Mutations in a minibinder directed at a Sphingobacterium nicotinamide-nucleotide amidase

The starting design was a 79-residue minibinder with two main helices, and it had no reliably predicted position on its target, a nicotinamide-nucleotide amidase from Sphingobacterium. All structures and all effects of mutation described here were computed, and none was measured.

Target sequence: MKRKIDEPAMHRCGEYLAERGLKLMCAESMTAGFLSSTWALEVCSGNYYLGSIVCYDDSIKKNLLGIPQSILDAHTAESIETTLALVEGLEKLVADADVYVAVTGLAFDSPNPNQHRPVGTVYYVFSYRGKRKVFEKHFEGNAGAILIQTCNSIYADLYKWIQQFN

Starting binder sequence: SKKEALAELEEDFDEIREQFVRRVRRAVKQAAEAARESGDEEEAELPPEQAELRLANFNRNLRRIYKRARQQILRSDES

In silico complex, binder last:
Amino acid sequence: MKRKIDEPAMHRCGEYLAERGLKLMCAESMTAGFLSSTWALEVCSGNYYLGSIVCYDDSIKKNLLGIPQSILDAHTAESIETTLALVEGLEKLVADADVYVAVTGLAFDSPNPNQHRPVGTVYYVFSYRGKRKVFEKHFEGNAGAILIQTCNSIYADLYKWIQQFN
Amino acid sequence: SKKEALAELEEDFDEIREQFVRRVRRAVKQAAEAARESGDEEEAELPPEQAELRLANFNRNLRRIYKRARQQILRSDES
């Protein structure tokens, strides 16, 4: 199966944000900087992309983004609840952004015995001016395929979602 | 098989890396052209040295994920 970044979708999303002066801030977990790297290469990124927090380890989620240990214990790091909490933490840390994106998921098996979701499960949450949208996706393939599909899905869903607010 | 899964993983990750390299090269070329048209070539949005830093960061992150995925394949027959 041929896996590649959907450059037209990436550009449409980035161009939309840039044209409206909207600033984007992200938090990413299992993608380990991969999402950040793909955002940074979008040609308009200098006009909208503020940056990302790579909260790969749970300590970064707790100490920098303020995620309570109780959420991680109850729901695991790869969950809707953790992903929502990441967006909330990002909003507090970087209040000047307009659009926030957080992503968690499983590109490979979790060492956490309480994690029962299958590999390929991905959650992402968007926030814009107090409005939020939660997504749960299930992607096939190895870790590389999951990462590519995650990025492409985020670009398409964000572009689609953010347009509803004009 | 384990050997086949490892080969597929490596091929997929090589393709991801190759696509990223091509995209960076295209972005550098496009930024240089835009800067020349504006008369501000020293202020190119994505100068080559920044592009090299982005490539290095991407390769580091991709290698980390590859390494974990590879280890999972190597351990799959032990469970």

Each design was made from, and compared with, the best one so far, called the parent sequence. Residues belong to the binder unless assigned to the target.

Design 1. The mutations were F to H at position 13 and Q to S at position 19, in the first helix, and I to T at position 65, in the second. None of the original residues had a dependable contact. Together, the mutations appeared to lower predicted affinity. The binder's placement remained uncertain, so contacts offered no explanation, and the parent sequence was kept.

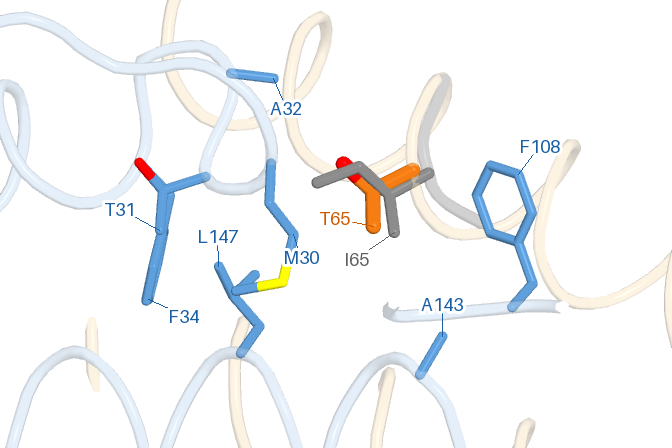
The I to T mutation at position 65 near target T31, A32 and L147, with the old side chain gray, the new one orange and target residues blue. Only one of the repeated predictions is pictured each time, with dashes for its possible hydrogen bonds; the text follows the consensus of the predictions, so the two can differ.

Design 2. The first helix received D to S at position 12 and Q to R at position 30, neither of which had a known partner. This pair was predicted to enhance affinity. The binder now took a defined position, with S12 grazing target R3, N142, G144 and A145, and R30 resting on target V43. Either a small neutral residue at one end of the site or a longer reach at the other may have helped. This design became the parent sequence.

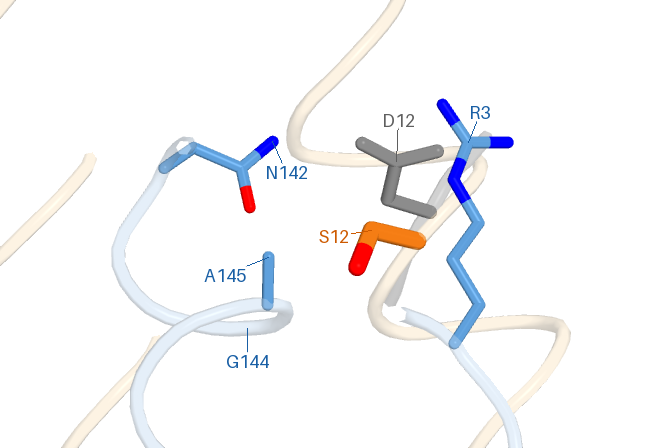
The D to S mutation at position 12, with target R3, N142, G144 and A145.

Design 3. The mutations were E to R at position 11 and F to R at position 13. E11 had formed a salt bridge with target R3, and F13 had lain against target A143, G144 and L147. Predicted binding was far lower, and the complex lost its defined arrangement. Arginine would plausibly be repelled by target R3 and poorly suited to the nonpolar patch under F13, although these effects were not separated. Neither mutation was kept.

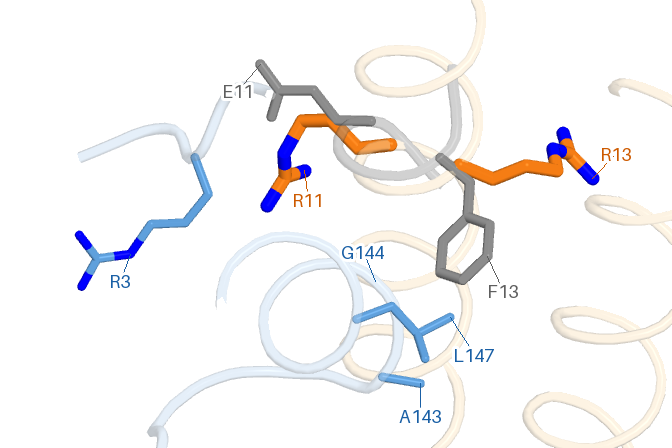
The E to R mutation at position 11 and F to R at position 13, with target R3, A143, G144 and L147.

Design 4. This design combined E to W at position 11, R to V at position 23 and R to Q at position 68. E11 had paired with target R3 and R23 with target E7, while R68 had hydrogen-bonded to target Y56 and leaned on that ring and target F108. The variant was predicted to bind much less strongly than the parent sequence, which was retained. No reliable placement emerged. With several separate attachment points altered at once, no single mutation could be blamed.

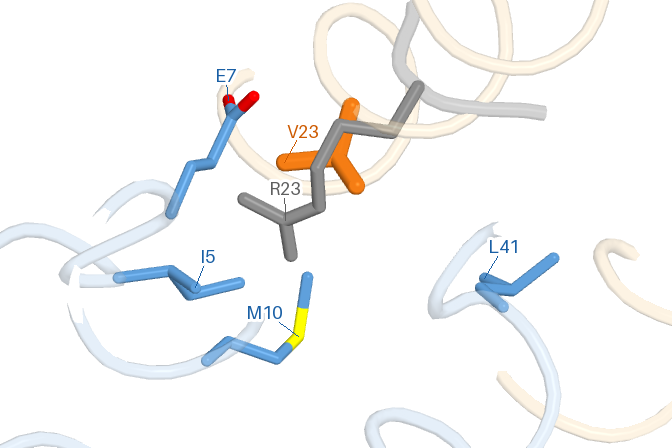
The R to V mutation at position 23, with target I5, E7, M10 and L41.

Design 5. The only mutation was V to L at position 24, where valine had touched target L41. It appeared to raise predicted affinity greatly. L24 met the same residue, but Q19 now packed against target I5 and R23 hydrogen-bonded to the backbone of target T38, while hydrogen bonds from Q19, R54 and R68 disappeared. Leucine reaches farther and favors helices more than valine does, and it may have seated the first helix better. This design became the parent sequence.

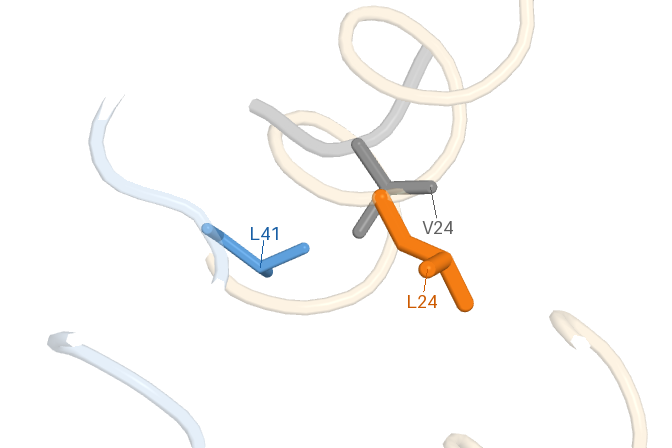
The V to L mutation at position 24, with target L41.

Design 6. The mutations were R to L at position 23 and R to K at position 30. R23 had stretched across target E7, M10, T38 and L41, with a salt bridge to E7. R30 had hydrogen-bonded to the backbone of target L41 and rested on target V43. The combination reduced computed affinity. L23 touched target I5, E7 and L41 but missed M10 and T38, and K30 lost the hydrogen bond and only brushed target V43. Shorter reach was a plausible cause at either position, and both mutations were discarded.

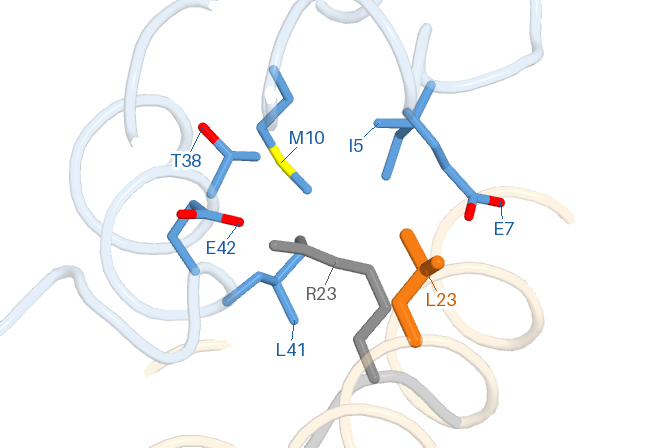
The R to L mutation at position 23, with target I5, E7, M10, T38 and L41.

Design 7. This design carried Q to M at position 19 and L to Y at position 62. Q19 had packed against target K4 and I5, hydrogen-bonding to the I5 backbone and to target E7. L62 had lightly touched target F34 and L147. Predicted binding was lower. M19 contacted target I5 and F34 without those hydrogen bonds, and Y62 found no lasting partner. The exposed backbone of this target loop may prefer an amide to a nonpolar side chain. The parent sequence was unchanged.

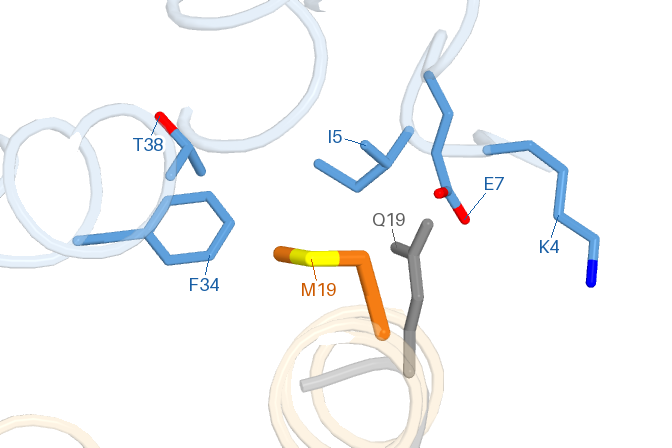
The Q to M mutation at position 19, with target K4, I5, E7 and F34.

Design 8. The single mutation was F to I at position 58, in the second helix, where the ring had lain against target F34 and S37. The variant was predicted to bind far less strongly than the parent sequence and was set aside. I58 touched target S37 but not F34, and contacts shifted along the first helix as well. The smaller, branched side chain probably could not replace the packing between the aromatic rings.

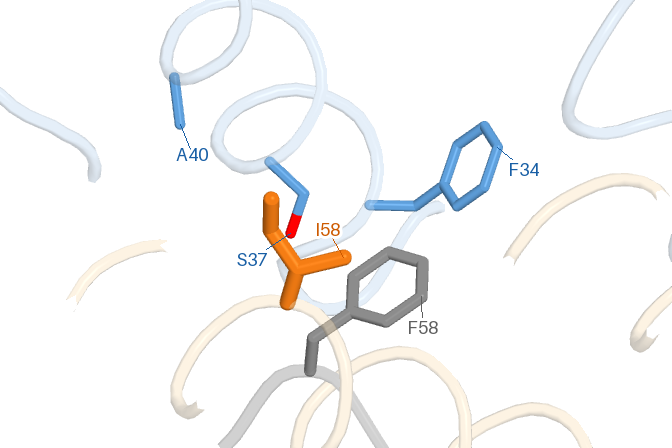
The F to I mutation at position 58, with target F34, S37 and A40.

Design 9. The mutations were E to D at position 11, S to N at position 12 and R to L at position 23. E11 had paired with target R3, S12 had grazed target N142, G144 and A145, and R23 had spanned target E7, M10, T38 and L41. The set appeared to leave predicted affinity much lower and was not kept. D11 lost the salt bridge, and L23 retained only target E7. N12 hydrogen-bonded to target N142, but the E8 backbone stopped doing so. The new bond apparently did not offset these losses.

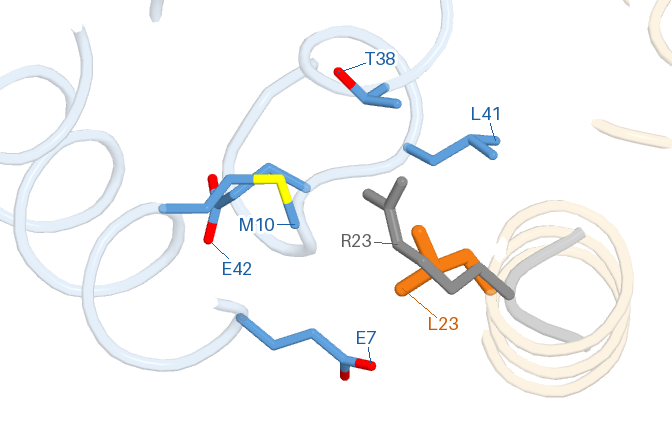
The R to L mutation at position 23, with target E7, M10, T38 and L41.

Design 10. This design combined L to I at position 24 and R to A at position 26. L24 had packed against target L41, and R26 had formed a salt bridge with target E7. The pair sharply reduced computed affinity and was discarded. I24 still touched target L41, whereas A26 had no stable contact. The missing salt bridge could account for this, but so could isoleucine, which branches close to the backbone like the original valine.

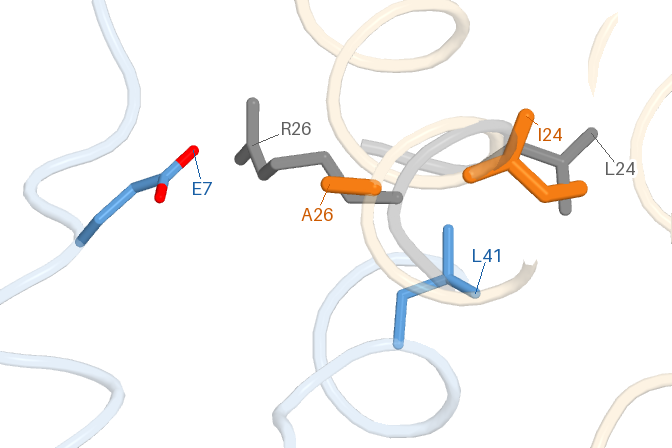
The L to I mutation at position 24 and R to A at position 26, with target E7 and L41.

Design 11. The mutations were R to Y at position 23, R to Y at position 26 and R to M at position 54. R23 and R26 had both paired with target E7, while R54 had only brushed target A40 and L41. Predicted binding fell steeply, and the binder could no longer be placed with confidence. Removing both arginines beside target E7 and crowding the area with rigid rings were possible causes. The parent sequence was retained.

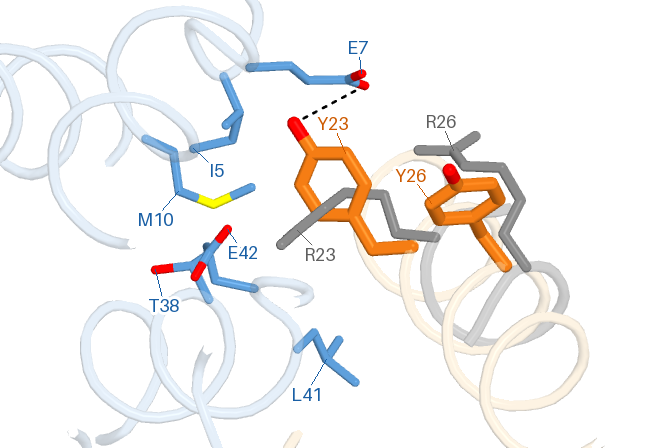
The R to Y mutations at positions 23 and 26, with target E7, M10, T38 and L41.

Design 12. This design carried E to F at position 8, I to W at position 16 and R to K at position 64. The E8 backbone had hydrogen-bonded to target N142, I16 had sat among target F34, G144 and I148, and R64 had rested on target Y56. The variant was predicted to bind much more weakly than the parent sequence and was dropped. Its position on the target was unresolved. Tryptophan may have been too large for the space around I16, though it was not tested alone.

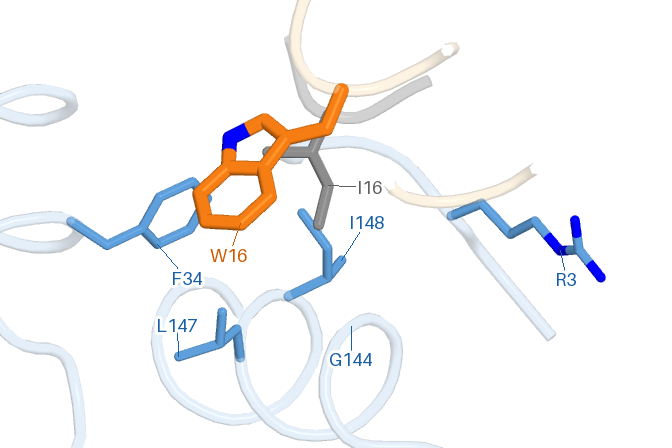
The I to W mutation at position 16, laid onto the parent's pose, with target F34, G144, L147 and I148.

Design 13. The mutations were Q to E at position 19, A to V at position 27 and N to L at position 61. Q19 had hydrogen-bonded to target I5 and E7, A27 had grazed target L41, and N61 had grazed target A32 and G33. These mutations appeared to lower predicted affinity greatly and left no dependable complex, so none was kept. Glutamate, like methionine earlier, lacks the amide hydrogen-bond donor, and its charge might also repel target E7.

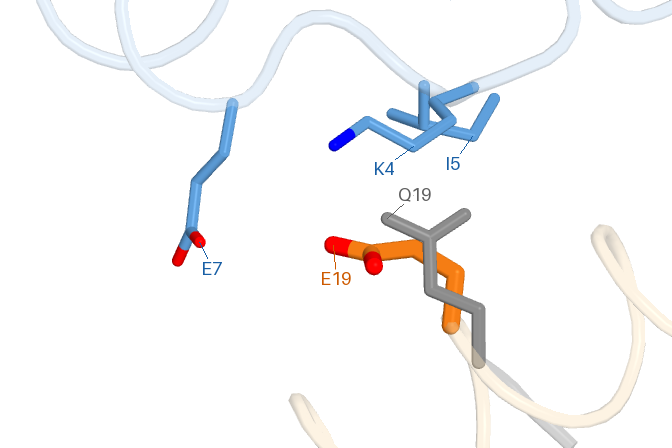
The Q to E mutation at position 19, with target K4, I5 and E7.

Design 14. This design combined F to W at position 20, R to M at position 23 and R to G at position 68. F20 had contacted target S37 and L41, R23 had covered target E7, M10, T38 and L41, and R68 had leaned on target F108. The combination enhanced computed affinity and became the parent sequence. W20 added packing and a hydrogen bond with target T38. M23 gave up the arginine's polar bonds but kept its packing and added target I5. G68 scarcely touched target F108, which A69 now met. The indole NH and a long, unbranched chain at position 23 may each have contributed.

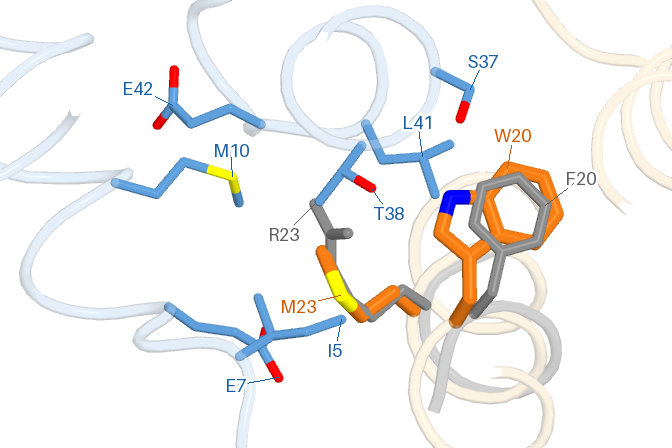
The F to W mutation at position 20 and R to M at position 23, with target I5, E7, M10, S37, T38 and L41.

Design 15. The mutations were E to Q at position 8 and N to R at position 61. E8 had bonded to target N142 through its backbone, and N61 had packed against target A32. Predicted binding was essentially steady. R61 hydrogen-bonded to target S37 and the backbone of target G33, while Q8 only brushed target R3 and N142. The gains and losses may have cancelled, and the parent sequence was kept.

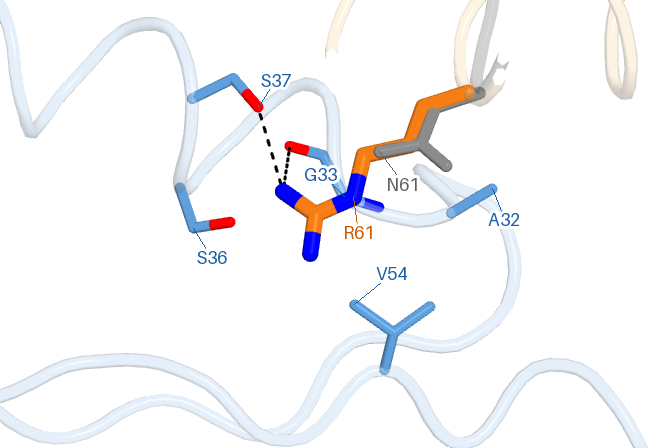
The N to R mutation at position 61, with target A32, G33 and S37.

Design 16. This design carried E to Q at position 11 and N to A at position 61. By this stage E11 only grazed target R3, and N61 rested on target A32. The variant was predicted to bind about as strongly as the parent sequence, which was retained. Q11 had no persistent contact, and A61 packed against target A32 and G33. Neither original side chain seemed essential in this background.

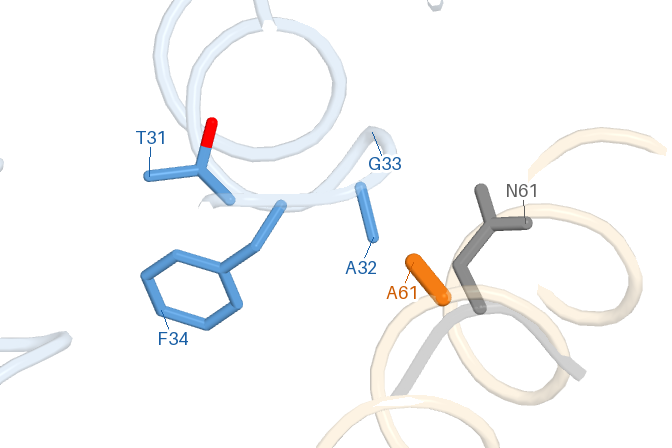
The N to A mutation at position 61, with target T31, A32 and G33.

Design 17. The mutations were A to W at position 27 and R to V at position 54. A27 had lightly touched target L41, and R54 had brushed target A40 and L41. The pair appeared to leave predicted affinity far lower and was not adopted. W27 packed against target L41, V54 lost contact, and W20 exchanged its hydrogen bond to target T38 for one to the backbone of target S37. Added bulk at position 27 may have disturbed the neighboring packing.

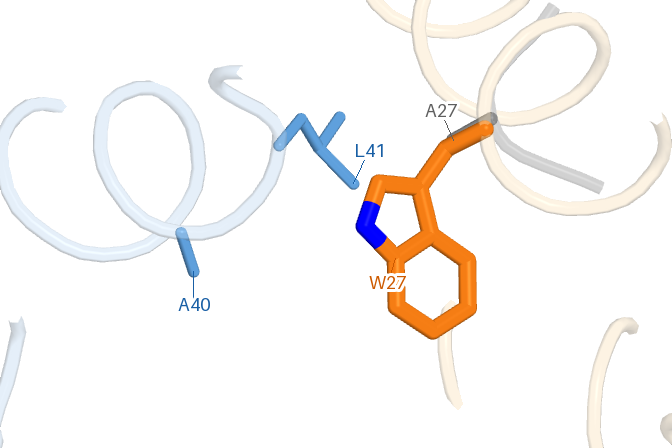
The A to W mutation at position 27, with target A40 and L41.

Design 14 was the best overall, with a confidently modelled interface and far stronger predicted binding than the starting design. It carried S12 and R30 from design 2, L24 from design 5, and its own W20, M23 and G68.

Final binder sequence: SKKEALAELEESFDEIREQWVRMLRRAVKRAAEAARESGDEEEAELPPEQAELRLANFNRNLRRIYKGARQQILRSDES

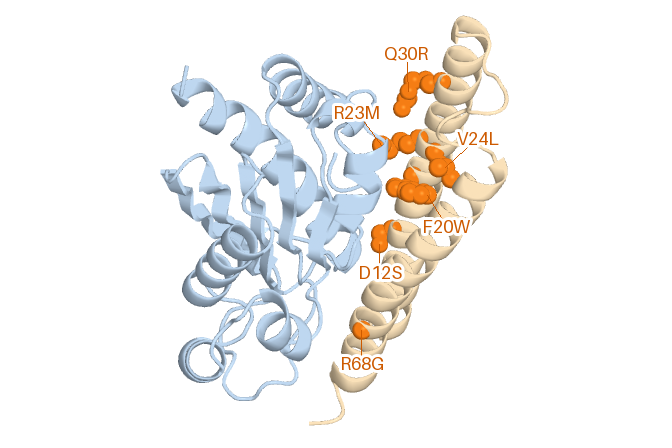
The whole final complex, with the target pale blue, the binder pale orange and the side chains that differ from the start as orange spheres.

The predictions favored a nonpolar core over the target helix bearing F34, S37, T38 and L41. The clearest preferences, from single mutations, were leucine over valine at position 24 and phenylalanine over isoleucine at position 58. Combined mutations suggested tryptophan at position 20 and a long, flexible residue such as methionine at position 23, with F13 and I16 covering the target surface around G144.

Around this core, the predictions favored Q19 for hydrogen bonding to the target's N-terminal loop, R26 opposite target E7, R30 at the backbone of target L41, and a small neutral residue at position 12. E15 paired with target R3, while R64, I65 and A69 rested on target Y56, L147 and F108, respectively. Position 61 tolerated both alanine and arginine.

Features to avoid, judged mostly from combined mutations, were arginine at positions 11 and 13, extra bulk at positions 16 and 27, branched or aromatic residues at position 23, and loss of the amide at position 19 or the positive charge at position 26.